Researcher: The target is the bacterial toxin RelG: MPPAYRVVSTSHFARDYRTLIKRNPQVIPLIEAMIEALRQDPYNRTKQHRIKKLKGLKVGEGQWRIALGDYRIRYDIVGREVVLYTCKLRREAYRR

The starting nanobody is: QVQLVESGGSLVQPGGSLRLSCAASGRTSSLQNMGWFRQAPGKEREFVAAIDLSGGSTNYADSAKGRFTLSRDNTKNTVYLQMNSLKPDDTAVYYCAAVLLVIPFTDPDLAAYWGQGTQVTVSS

Folding the sequences together gives this model.
């Protein structure tokens, strides 16, 4: 296999993750699945993932979003790294 | 999806040594950090040591520095905690934990998976 992307988190993502798993530990396998998808195919070249590039955002703001169930991860791609910014419920993703 | 199994906990004399193991099984490719926490009776679970599974860098609590060494065998998804110069204050249940993220892993609330723990008792 070609080298996977290195998926790294921001402190904001870690905070979101901590909040979500304390509230509902069943979110853990969903987050695992999203992270694995991003390790392999963050641009969604295979078209197998619920990934979109969001309009009106700059690099550093999480231009990309992956979804699984009710959960959304915002991220950017910088070289061979995927930088995770937020992890929220669909409703909460629009609140900021 | 991931199981963590600790082993190696025992009764030892002060000044003695122990080696703890934590074997990870299941869908382990998503794990980015593994580490050890411990909990003495009546105390909160506290960080001991963690290792970044991608780069191998380690991080230790102040109480562990110089006495404990964390290492890994990536081919077996196993981490080891070598504990030397053990003191009665090291008596605790030691828990293996794993995290999905590349982050500093010192906060137990970030753990996605926990083992069931292994008892270490340091006593005459």

Modeller: All structures and binding effects here are computed predictions, not experimental measurements.

Researcher: Numbering each chain sequentially, would the binder substitution L110F bind better or worse than the start?

Modeller: About the same, by prediction. In CDR3, leucine rests against the target's Y17. Phenylalanine also reaches A14 and R18, and binder D52 gains a salt bridge to target R6, without evident benefit. The start remains the running best.

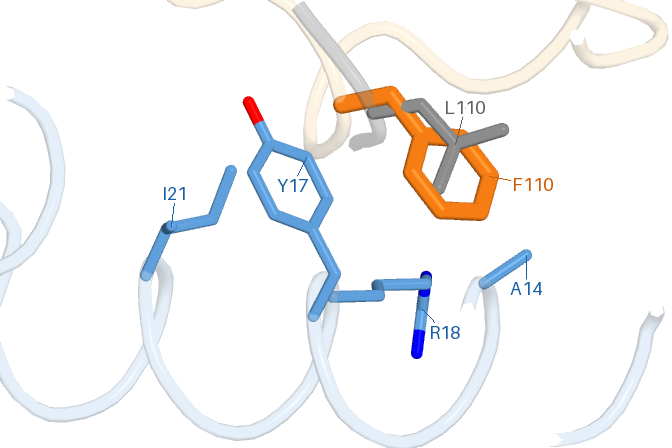
L110F near target A14, Y17, R18 and I21, with the old side chain gray, the new orange and target residues blue. Each close-up shows one of several predicted models, with close polar atoms joined by dashes; only those that persist from model to model count as bonds in the text.

Researcher: Is D52E+V102L worth synthesizing for tighter binding?

Modeller: Likely yes, as predicted binding improves. In CDR2, the longer glutamate turns a glancing contact with target R6 into a salt bridge. In CDR3, leucine keeps valine's contact with target V8, reaches R6 and forms a backbone hydrogen bond with S9. Either could be responsible, and both carry forward.

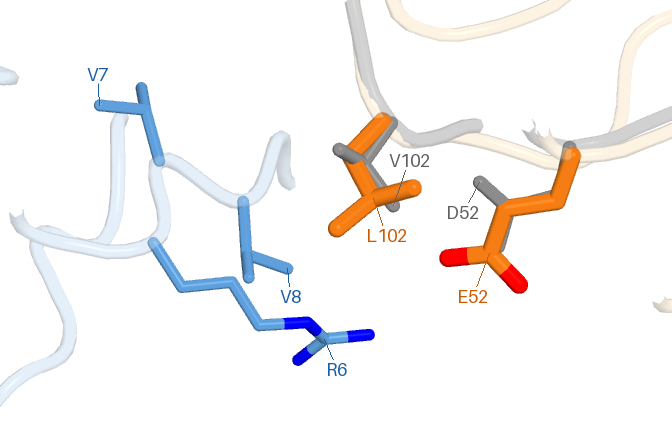
D52E+V102L near target R6, V7 and V8.

Researcher: How would you describe the impact of V99T?

Modeller: Strongly positive in the prediction, so it stays. This CDR3 valine has no stable target contact, and threonine only grazes the target's Y17. Binder L102 gains contact with target V7, but the contacts hardly explain so large a gain.

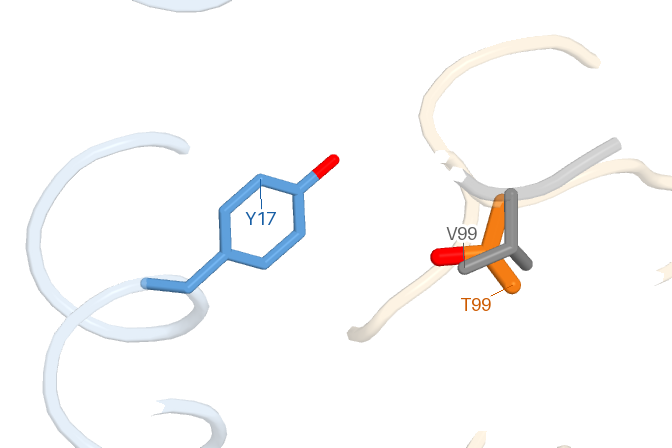
V99T near target Y17.

Researcher: After T99A+I103P, does the binder attach better?

Modeller: No, it is predicted to attach far less well. Binder T99 skims target Y17 and I103 touches S9 in the running best, but this design has no reliable placement. Losing the hydroxyl or constraining CDR3 with proline might disturb the loop.

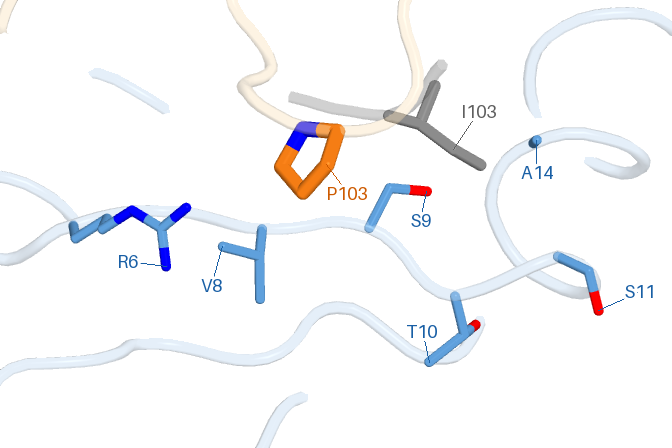
I103P near target S9, T10, S11 and A14.

Researcher: Is T99P+L102H expected to enhance or reduce affinity?

Modeller: It is expected to reduce it greatly. Proline loses the light touch on target Y17. Histidine hydrogen-bonds to target R6 but gives up leucine's contacts with V7, V8 and S9. Binder S30 also loses target E32, and a new salt bridge from binder R27 to target E36 apparently cannot compensate.

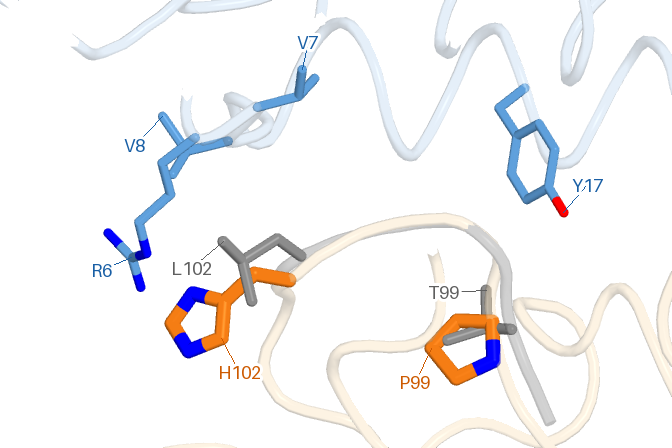
T99P+L102H near target R6, V7, V8 and Y17.

Researcher: Would L101N+L110W bind better or worse than the running best?

Modeller: Far worse, by prediction, with no dependable binding arrangement. The original CDR3 leucines meet the target's helix, L101 at F13, A14 and Y17, and L110 at A14. Polar asparagine may suit that hydrophobic patch poorly, or tryptophan may be too bulky.

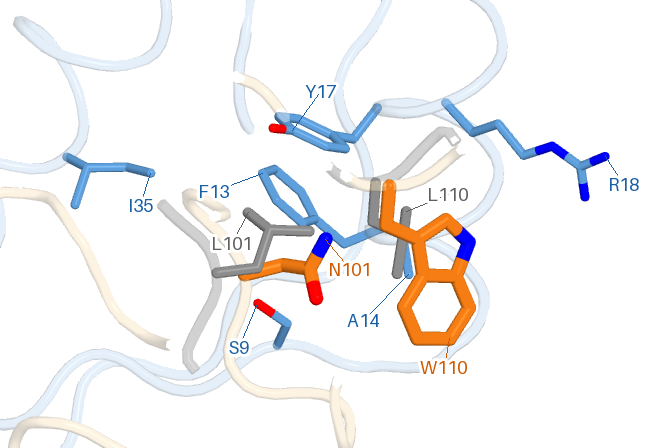
L101N+L110W near target F13, A14, Y17 and R18.

Researcher: Is S30G+L101E worth synthesizing?

Modeller: No, predicted binding is far worse, and the placement is again uncertain. Glycine removes the CDR1 hydroxyl that bonds to target E32, while glutamate brings charge where leucine meets target F13, A14 and Y17. Either could be costly.

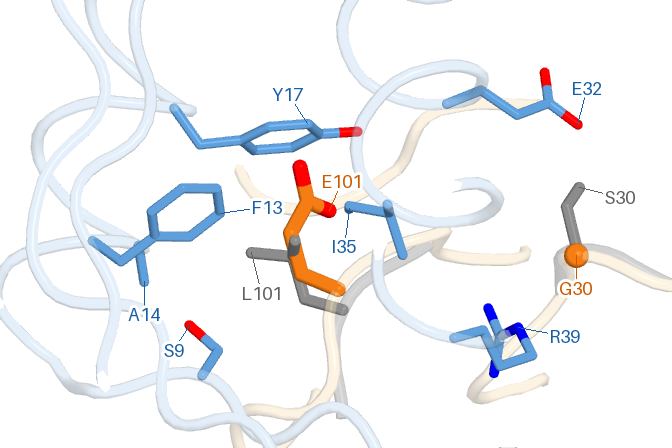
S30G+L101E, laid onto the earlier design's pose, near target F13, A14, Y17 and E32.

Researcher: What is the impact of S30I?

Modeller: Negative, most likely. Isoleucine still touches target E32 but cannot make serine's hydrogen bond. Binder L102 and I103 also lose target V7 and S9, respectively. This suggests a small polar residue suits position 30.

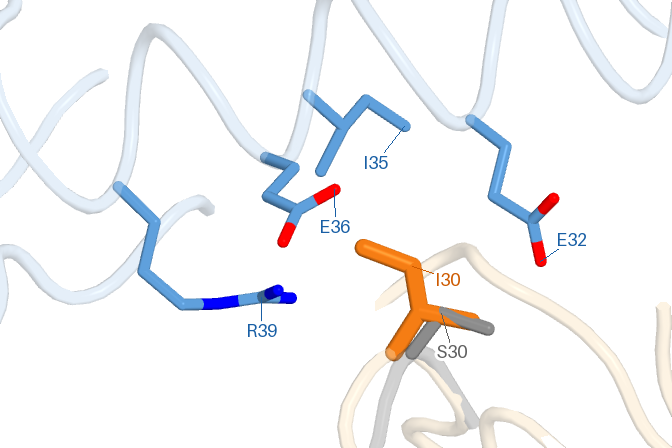
S30I near target E32, I35, E36 and R39.

Researcher: After S30M+L102Q, does the binder attach better?

Modeller: No, less well in the prediction. Methionine spreads across target E32, I35 and E36 but forfeits the hydrogen bond. Glutamine retains target V8 and the S9 backbone bond while losing R6 and V7. Their separate effects are unknown.

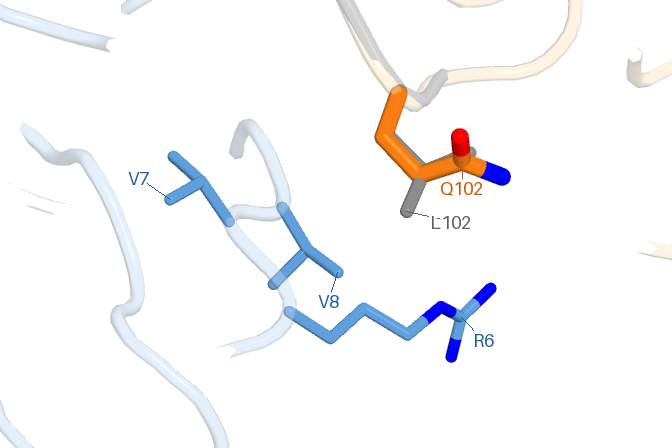
L102Q near target R6, V7 and V8.

Researcher: Is L102T expected to enhance or reduce affinity?

Modeller: It is expected to enhance it, and carries forward. Threonine gives up target R6 and V7 but keeps V8, and bonds to S9 through both backbone and hydroxyl. That may seat CDR3 better against the target strand, since binder L100, I103 and L110 gain contacts with target I31, A14 and R18, respectively.

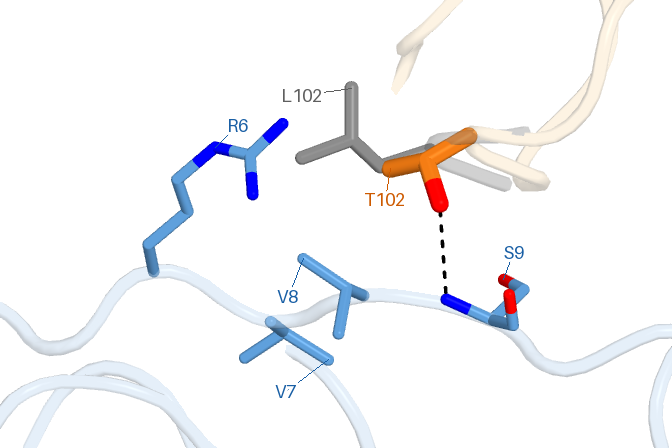
L102T near target R6, V7, V8 and S9.

Researcher: Would T102M+A111F bind better or worse?

Modeller: Far worse, by prediction. Methionine keeps target V8 but lacks the hydroxyl that bonds to S9. In CDR3, alanine brushes target Y17 and I21, whereas phenylalanine finds no lasting contact. Binder L100 also loses its packing against target Y17 and I31. Either substitution might shift the loop.

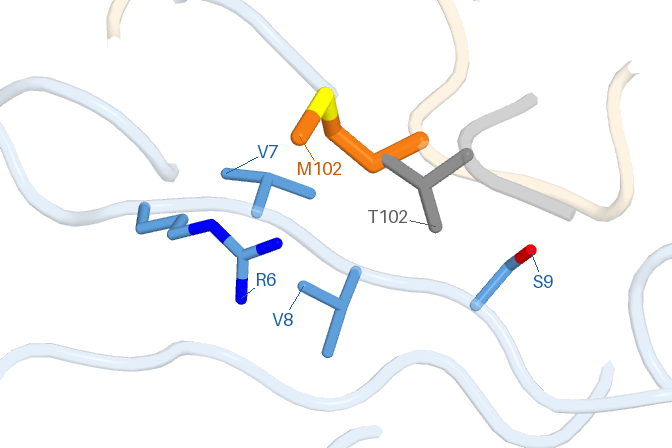
T102M near target R6, V7, V8 and S9.

Researcher: Is I103S+Y113H worth synthesizing?

Modeller: Probably not, as predicted binding looks unchanged. Serine only grazes target S9, where isoleucine contacts S9 and A14. Histidine preserves the CDR3 tyrosine's hydrogen bond to target E32 but loses I28. New contacts from binder S30 and L100 to target I35 may offset this. The running best stands.

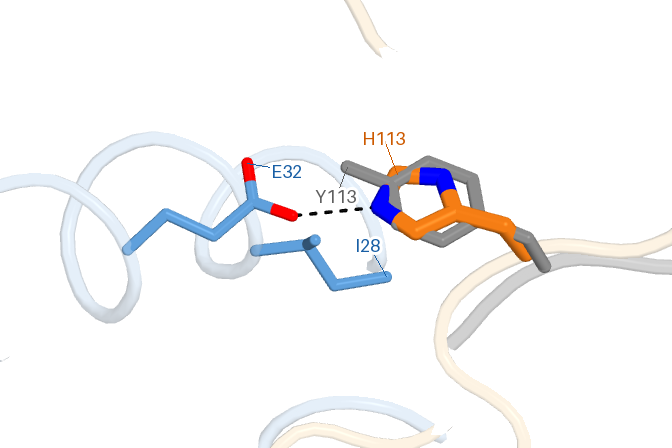
Y113H near target I28 and E32.

Researcher: How would you describe the impact of L101V+D109E?

Modeller: Positive, most likely, and both are kept. Valine covers the same target residues as leucine: S9, F13, A14 and Y17. Glutamate, like aspartate in this CDR3 position, lies against target R18 and forms a salt bridge with K22. These unchanged contacts explain neither the gain nor which substitution supplies it.

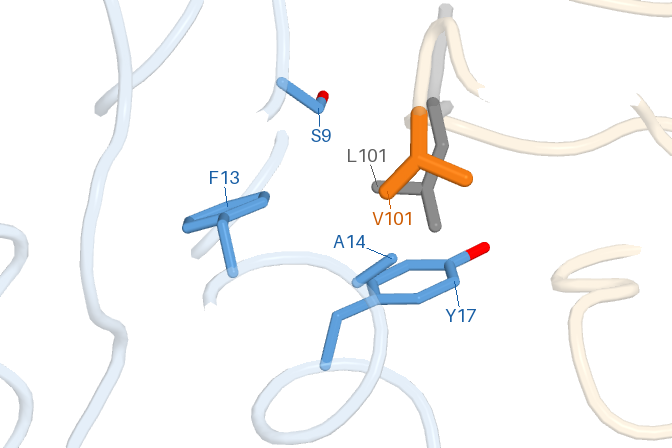
L101V near target S9, F13, A14 and Y17.

Researcher: After L110Y, does the binder attach better?

Modeller: No, predicted attachment is about as before. Tyrosine keeps leucine's contacts with target Y17 and R18 and adds A14. As with phenylalanine, the ring seems tolerated without helping, so leucine stays.

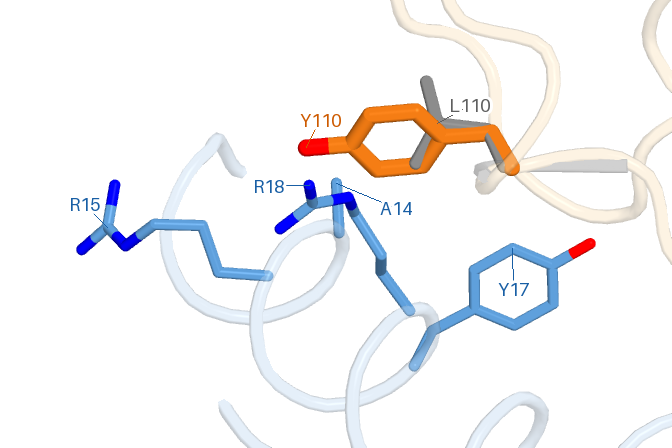
L110Y near target A14, R15, Y17 and R18.

Researcher: Is S29D+V101Y expected to enhance or reduce affinity?

Modeller: A large reduction is expected, and no trustworthy pose emerges. In CDR1, aspartate replaces a serine that hydrogen-bonds to target E36, inviting repulsion. Tyrosine may also crowd valine's place beside target F13, A14 and Y17.

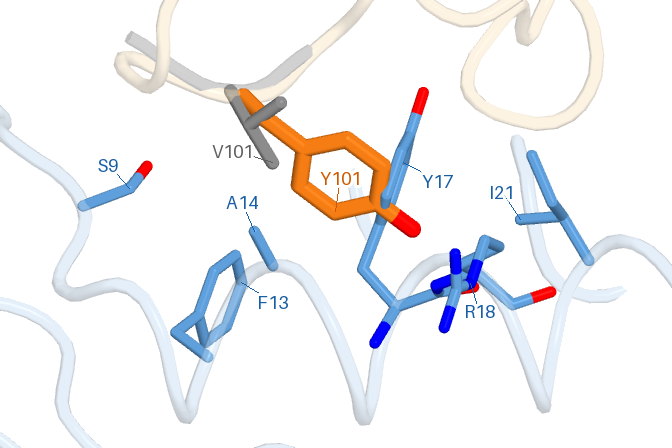
V101Y, laid onto the earlier design's pose, near target S9, F13, A14 and Y17.

Researcher: Would S29F+T99D bind better or worse?

Modeller: Far worse, by prediction. Phenylalanine touches target E36 without serine's hydrogen bond, and aspartate loses threonine's slight contact with target Y17. Binder L100 and L110 lose backbone bonds to Y17, and T102 to target S9, suggesting CDR3 has shifted.

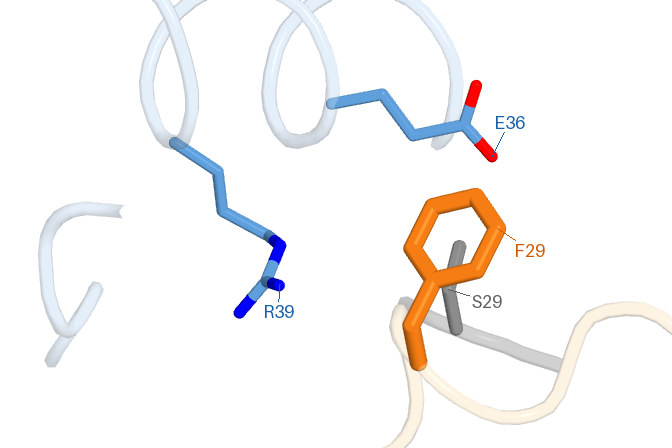
S29F near target E36 and R39.

Researcher: Is T102K worth synthesizing?

Modeller: No, predicted binding is far worse. Lysine keeps target V8 but loses the hydroxyl bond to S9 and puts positive charge near R6, probably causing repulsion. Binder L100 and L110 also lose their backbone bonds to target Y17.

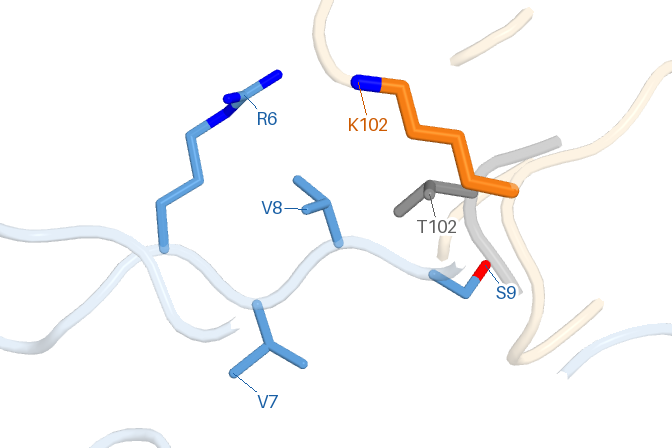
T102K near target R6, V7, V8 and S9.

Researcher: Which design is best overall?

Modeller: The one carrying D52E+V99T+L101V+V102T+D109E, predicted to bind far better than the start, with a confidently modelled interface.

Its sequence is: QVQLVESGGSLVQPGGSLRLSCAASGRTSSLQNMGWFRQAPGKEREFVAAIELSGGSTNYADSAKGRFTLSRDNTKNTVYLQMNSLKPDDTAVYYCAATLVTIPFTDPELAAYWGQGTQVTVSS

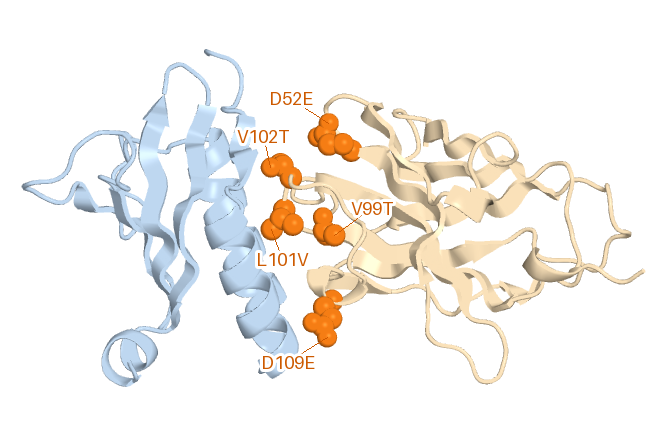
The final complex, with the target pale blue, the binder pale orange and side chains that differ from the start as orange spheres.

Researcher: What does this target want from a binder?

Modeller: The predictions favor an interface carried mainly by CDR3. Compact hydrophobic side chains at binder 100 and 101 cover the target's F13, A14, Y17 and I31. Threonine at 102 bonds to target S9, and threonine at 99 helps despite scant contact. Acidic residues at binder 107 and 109 pair with target R18 and K22. Leucine suffices at 110, while serines at 29 and 30 and tyrosine at 113 hydrogen-bond to the target's E32 and E36.

The predictions disfavor lysine at binder 102 and isoleucine at 30. Polar or bulky replacements at 101, and replacing S29 or T99, also look risky, though that evidence comes only from paired substitutions. Extra contact area alone does not reliably improve predicted binding.